How does a protein get a grip on a surface crowded with charges? Our site, on an acylphosphatase from unclassified Elusimicrobiota, sets a helix beside a strand and mixes acids and lysines with hydrophobic side chains. Any polar group a binder buries here gives up water and needs a new partner.

Here is the target: MRLSFRISGRVQGVGYRWFVKEAAAKHAVAGWVRNALDGAVEGEAQGGVPALDSFLKEIKSGHPWAEVQEAETQEMLDSQTAEKDFHIKPTA

And here is our starting nanobody: DVQLQASGGGSVQAGGSLRLSCVASQNIESFHSTGWYRQVPGSQRERVALINNVRISYAGSVEGRFTISRDNAKNSIYLQMNNLKPEDSAVYYCRADRLFNYWGQGTQVTVSS

Folding the sequences together gives this model.
């Protein structure tokens, strides 16, 4: 399964993208994360349903200094992207 | 699929109280978070209260007046609304989050002066 995610709140400038990357590695989730120009953090995640569940749970509440106010997710049905790991992309 | 049924809305005078209920079709312990949102026509939905296994949070405008709770045995989420103000008038929605975001049907709350 592959999904897109968008995290709103006090999530930039606090090491949150690195935290997301580490959580992805912990739960064997592939994909990417980046800062958005509007202050959110966004990305795509791919893995098994239990892995994605654990990953999303951790990034929504596990960071000591980020304040997650909103989390939105959507399933990506026609994606052919197949990353082998999880990486941080440039701000867009 | 996840189904959420919200109830308990109605009309009340300012200073009054209402209790909203939301019943989930699945075990609410399986969700990452559950909460209440509200919407006034012409505006975006706004978060009112959120509860997860780590903490409870409220919008600043309702803190001290509203209390979110859950009853796992009844698969239910509640919003106790005290000292209601006309600006609290809105359609209230319950929401549950896991891999995706799930919404209940709205329940109207109307607070008159």
């Amino acid at each position: 399964m592959r999904l897109s995610f968008r995290i709103s709140g006090r999530v930039q400038g606090v090491g949150y993208r690195w935290f997301v990357k580490e959580a992805a590695a912990k739960h064997a989730v592939a994909g990417w994360v980046r800062n958005a120009l509007d202050g959110a953090v966004e990305g795509e995640a791919q893995g098994g349903v239990p892995a994605l569940d654990s990953f999303l749970k951790e990034i929504k509440s596990g960071h000591p200094w980020a304040e997650v106010q909103e989390a939105e997710t959507q399933e990506m049905l026609d994606s052919q992207t197949a990353e082998k790991d999880f990486h941080i992309k440039p701000t867009a | 699929d996840v189904q959420l049924q919200a109830s308990g809305g109605g009309s009340v005078q300012a200073g009054g109280s209402l209790r909203l209920s939301c019943v989930a079709s699945q075990n609410i312990e399986s969700f990452h978070s559950t909460g209440w949102y509200r919407q006034v026509p012409g505006s975006q939905r706004e978060r009112v209260a959120l509860i997860n296994n780590v903490r409870i949070s409220y919008a600043g405008s309702v803190e001290g007046r509203f209390t979110i709770s859950r009853d796992n045995a009844k698969n239910s989420i509640y919003l106790q609304m005290n000292n209601l103000k006309p600006e609290d008038s809105a359609v209230y929605y319950c929401r549950a989050d896991r891999l995706f975001n799930y919404w209940g049907q709205g329940t109207q709350v109307t607070v008159s002066s």

We number each chain sequentially, without an antibody numbering scheme. Nothing here is measured in a lab: the structures are predicted, and every effect is judged from the modelled interface.

At the outset, the binder's H32, in CDR1, sits against the target's helix, while CDR3 reaches across helix and strand. The framework's Y37 and R47 hydrogen-bond to the target's E70 and the backbone of its Q69. We compare each mutant with the best design so far, which we call the parent.

## H32N and R98T

Our first mutant pairs H32N in CDR1 with R98T in CDR3, and it underperforms badly in silico. In the parent, H32 hydrogen-bonds to the target's D53 and K60 and lies against L56 and K57, while R98 bonds to K60 through its backbone. The mutant has no reliable placement, and we cannot divide the blame.

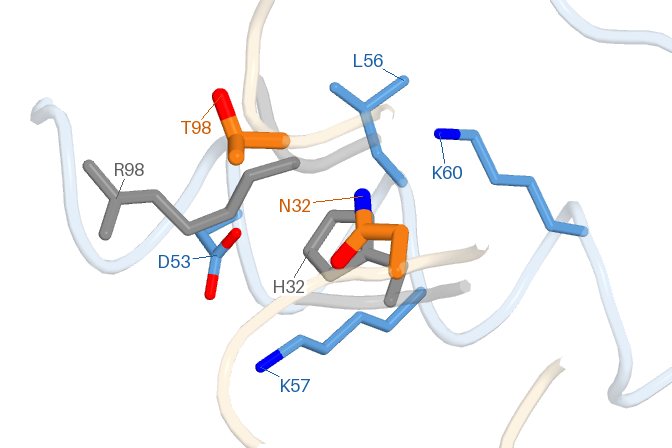
H32N and R98T near the target's D53, L56, K57 and K60, with old side chains gray, new ones orange and target residues blue. Throughout, dashed lines are the polar contacts of just the one model drawn; the text counts only contacts that most of the models share.

## L99I

With L99I, in CDR3, the mutant roughly matches the parent. Leucine rests on the target's V49, L52 and D53; isoleucine trades V49 for L3 and L56 and keeps the backbone hydrogen bond to T73. Elsewhere, the binder's F100 reaches the target's L3, and its R95 loses a salt bridge to E72. Either hydrophobic shape seems to fit, and we keep leucine.

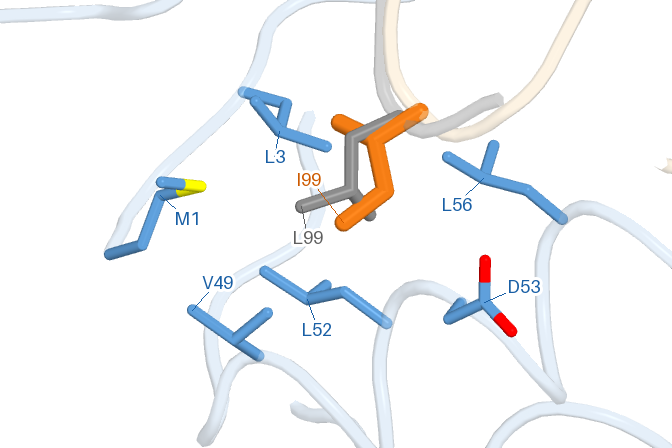
L99I among the target's M1, L3, V49, L52, D53 and L56.

## L99Q

Now try L99Q. It underperforms by a wide margin in silico, with no dependable binding mode. The likely reason is that the largely hydrophobic patch around the target's V49 and L52 offers an amide little to replace its water.

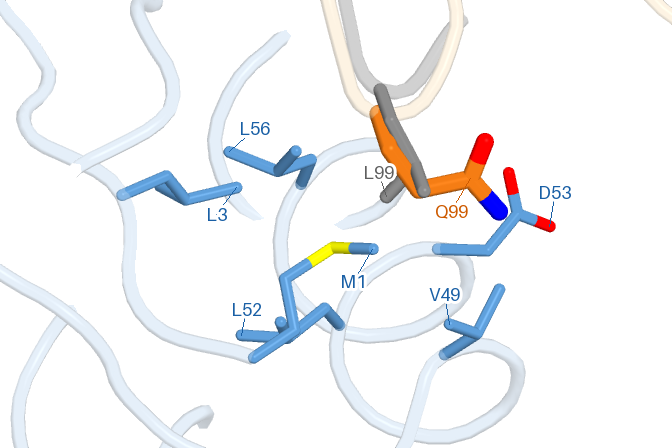
L99Q with the target's M1, L3, V49, L52, D53 and L56.

## N52V

Moving to CDR2, N52V leaves the prediction essentially level. The asparagine only grazes the target's S61, whereas valine leans on K60. That new contact brings no evident benefit, so the parent stays.

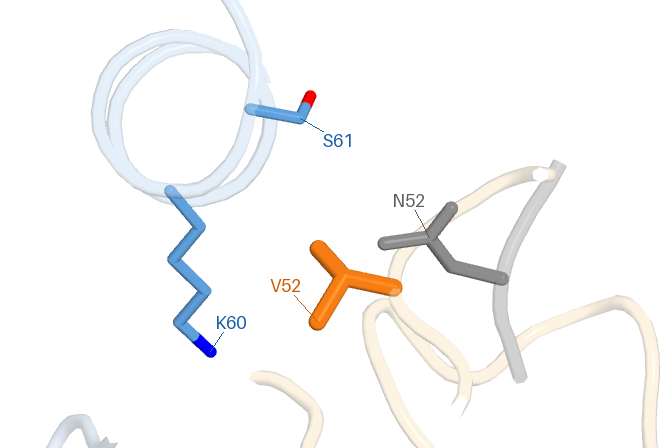
N52V beside the target's K60 and S61.

## V54I

V54I, also in CDR2, ties with the parent. Valine sits against the target's S61, and the larger isoleucine only brushes it. Extra carbon apparently finds nothing useful to cover, and valine remains.

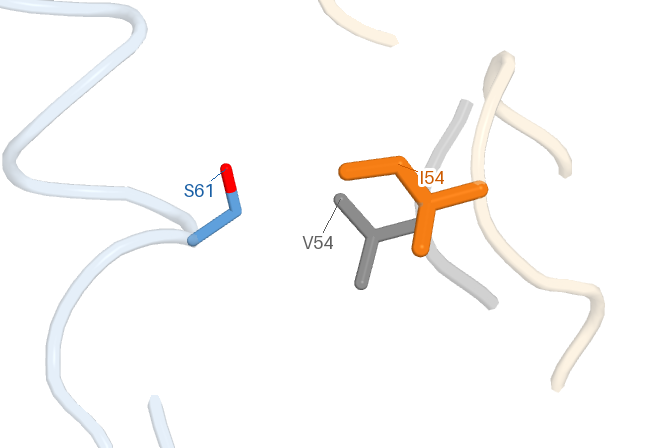
V54I next to the target's S61.

## R98E and N101F

Two CDR3 replacements, R98E and N101F, together underperform in silico. The parent's R98 backbone bonds to the target's K60, and its N101 bonds to the A71 backbone and rests on E72. The mutant's placement is uncertain. An acid near the target's D53 could hurt, as could losing the amide, but this pair cannot tell us which.

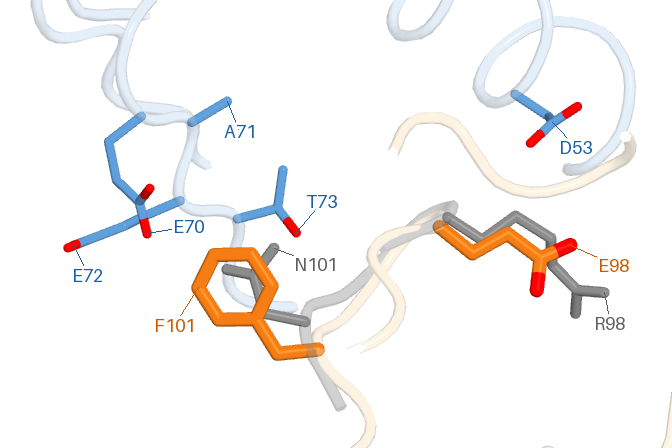
R98E and N101F with the target's D53, E70, A71, E72 and T73.

## E29S and F100L

Combine E29S in CDR1 with F100L in CDR3, and the mutant outperforms the parent in silico. Position 29 makes no lasting target contact either way. Phenylalanine at 100 covers the target's T73, Q74 and E75; leucine covers the latter two, and the binder's L99 now reaches M1. The loop may settle better, or shedding an acid may help near this acidic site. We cannot separate the replacements, and both go forward.

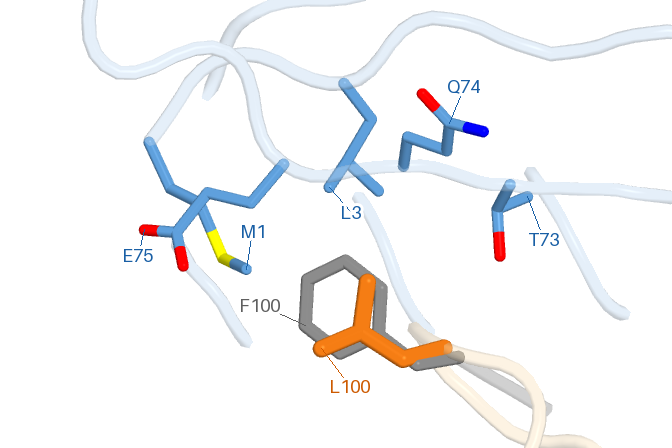
F100L with the target's M1, L3, T73, Q74 and E75.

## R55L

In CDR2, R55L underperforms heavily in silico. In our new parent, R55 hydrogen-bonds to the backbone of the target's V68; leucine cannot, and loses steady contact. The binder's H32 also loses its bond to the target's D53 backbone, and R98 loses a salt bridge this parent makes to D53. R55 may therefore steady the wider interface.

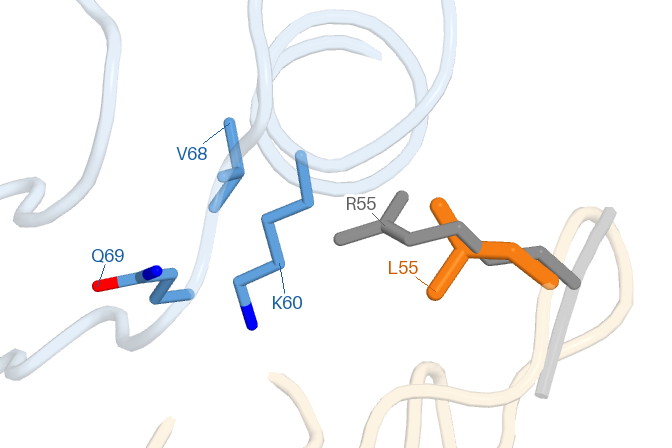
R55L near the target's K60, V68 and Q69.

## D97I

What about D97I, in CDR3? It severely underperforms in silico and yields no trustworthy pose. Yet the aspartate hardly meets the target's K60 and A71, so direct contacts do not explain this. Perhaps it supports the loop's shape.

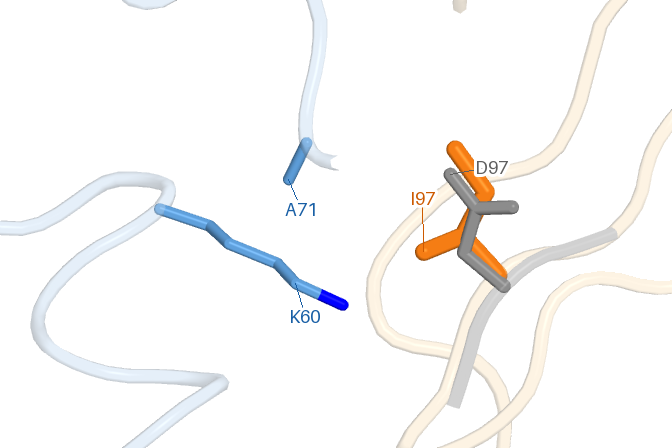
D97I laid onto the parent's pose, near the target's K60 and A71.

## R55Y and R98D

The mutant carrying R55Y and R98D greatly underperforms in silico. Tyrosine merely skims the target's V68, without arginine's hydrogen bond. Aspartate at 98 keeps the backbone bond to K60 but turns a salt bridge with the target's D53 into possible repulsion. The binder's H32 and V54 also lose contacts. Since replacing R55 alone is already costly, we cannot pin this on R98D.

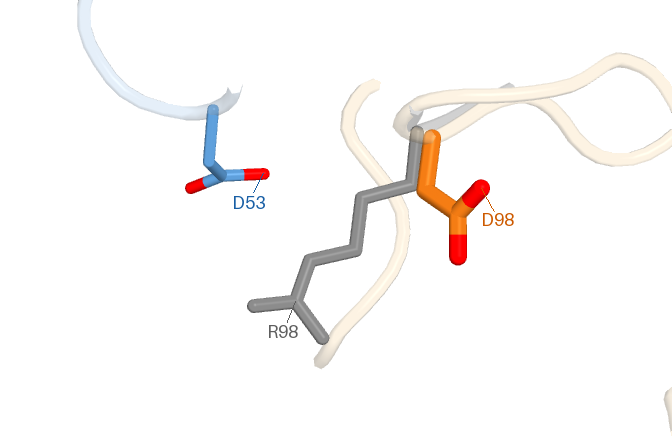
R98D beside the target's D53.

## N53L

Back in CDR2, N53L outperforms the parent in silico. Asparagine scarcely reaches the target's K57, whereas leucine settles against K57 and S61. A lysine's stem is hydrocarbon, which plausibly suits leucine. The binder's R55 also gains a salt bridge to the target's E67, while H32 loses some contact with D53. This mutant becomes the parent.

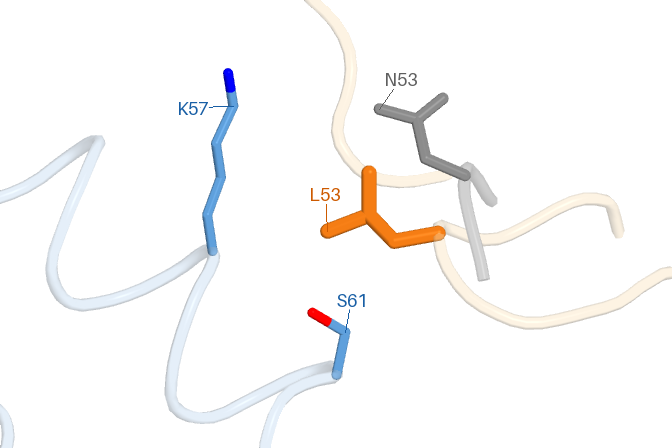
N53L with the target's K57 and S61.

## H32E and V54N

Next come H32E and V54N, and in silico the pair underperforms sharply. No convincing pose remains to replace H32's bonds to the target's D53 and K60 or V54's contact with S61. Glutamate might repel D53, and asparagine might resist burial, but neither is tested alone.

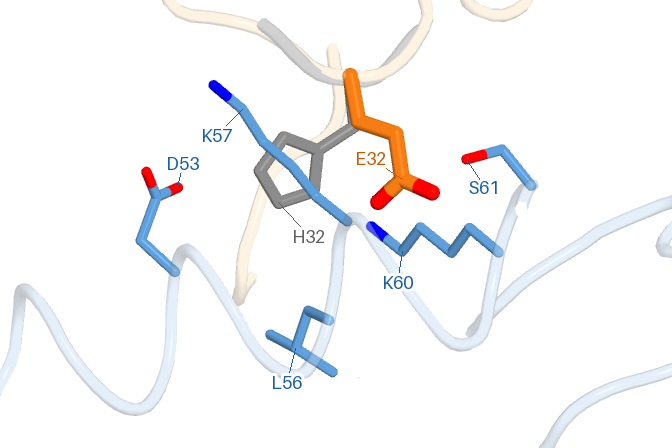
H32E laid onto the parent's pose, with the target's D53, L56, K57, K60 and S61.

## L99I and L100Q

L99I returns alongside L100Q, and this mutant underperforms by a long way in silico. Isoleucine still occupies the hydrophobic patch and bonds to the target's T73 through its backbone. But where this parent's L100 covers T73, Q74 and E75, glutamine makes only glancing contact with M1, T73 and E75. The salt bridges from the binder's R55 and R98 vanish too. Because L99I is neutral in an earlier parent, suspicion falls on L100Q, without proof.

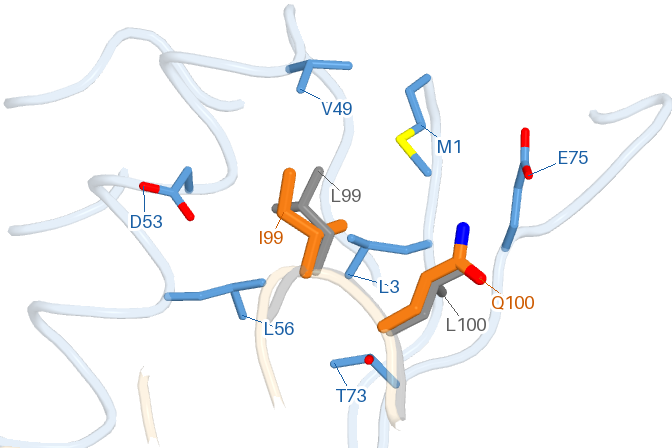
L99I and L100Q with the target's M1, L3, V49, D53, L56, T73 and E75.

## N101Y

Putting N101Y into CDR3 makes the mutant underperform drastically in silico. Asparagine bonds to the target's backbone at A71 and T73; tyrosine bonds at A71 and E72 and lies against both. The binder's D97 gains a salt bridge to K60, but R95 loses its links to A71 and E72, and R55 its bridge to E67. The ring seems to gain contacts at the expense of the surrounding network.

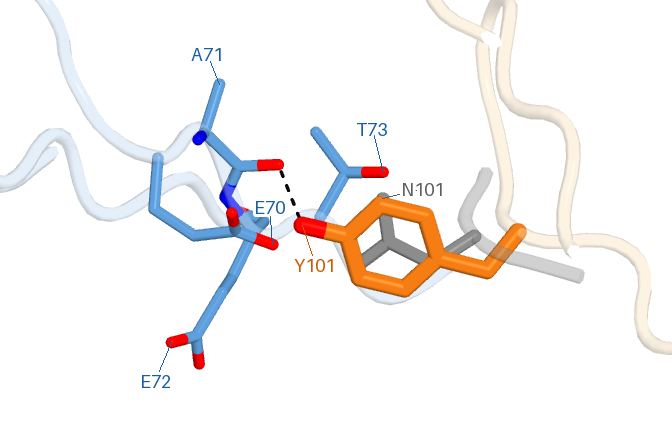
N101Y along the target's E70, A71, E72 and T73.

## R98Y

With R98Y alone, the mutant outperforms the parent in silico. Arginine forms a salt bridge with the target's D53; tyrosine lies against that residue instead, keeping the backbone bond to K60. The binder's R55 also loses its bridge to E67. Ion pairs exposed to water can be worth little, so the ring's packing may more than compensate. We carry Y98 forward.

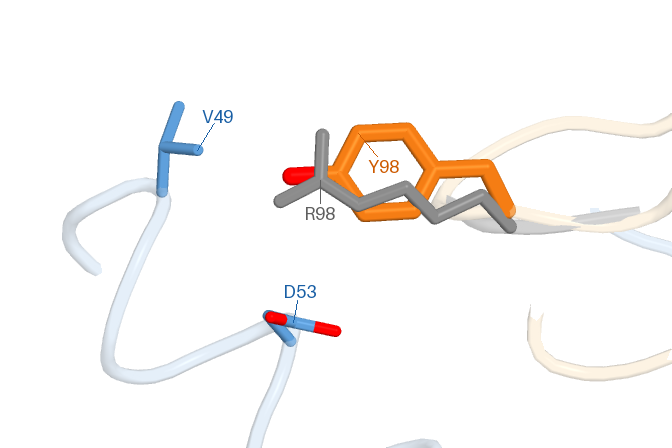
R98Y near the target's V49 and D53.

## L100S

The replacement L100S underperforms in silico. Leucine spans the target's T73, Q74 and E75, and serine makes only light contact with them. As with glutamine, this suggests that the position prefers a hydrophobic side chain, despite its polar neighbors. Leucine stays.

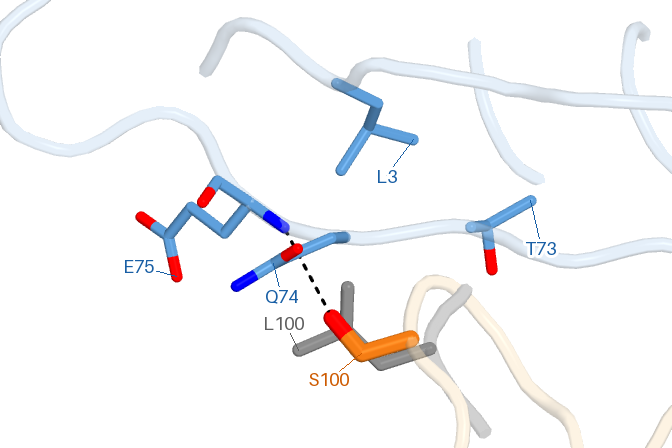
L100S with the target's L3, T73, Q74 and E75.

## What this target wants

Our best design carries E29S, N53L, R98Y and F100L. It far outperforms the starting nanobody in silico, with a confidently predicted interface.

Its sequence is: DVQLQASGGGSVQAGGSLRLSCVASQNISSFHSTGWYRQVPGSQRERVALINLVRISYAGSVEGRFTISRDNAKNSIYLQMNNLKPEDSAVYYCRADYLLNYWGQGTQVTVSS

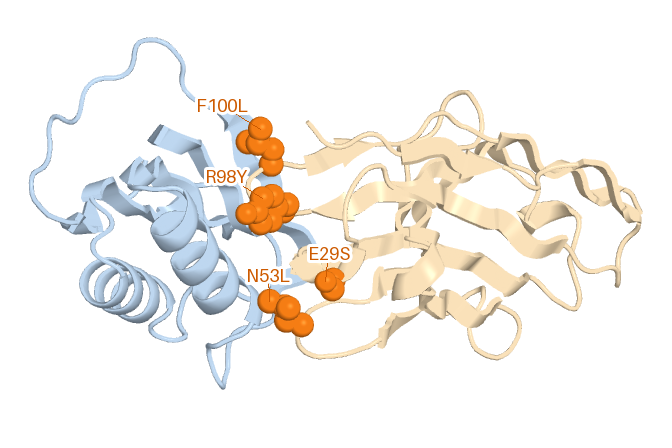
The final complex, with the target pale blue, the binder pale orange and side chains that differ from the start as orange spheres.

So what do the predictions favor? First, hydrophobic side chains at three binder positions: leucine or possibly isoleucine at 99, in the patch around the target's V49 and L52; leucine at 100, over T73 to E75; and leucine at 53, against K57 and S61. At 98, they prefer tyrosine against the target's D53 to a salt bridge.

Second, they favor keeping the polar network. The binder's H32 bridges the target's D53 and K60, though it is never replaced alone. The compact N101 bonds to the strand's backbone, and R95 pairs with E70 and E72, with Y37 and R47 alongside; those last three are untested. R55 and D97 are worth keeping despite their sparse contacts, whereas the replacements tried singly at 52 and 54 change little.

Finally, the predictions argue against polar side chains at 99 and 100, a bulky ring at 101, and hydrophobic replacements at 55 or 97. Acids facing the target's D53 also look risky, though we see them only in double mutants.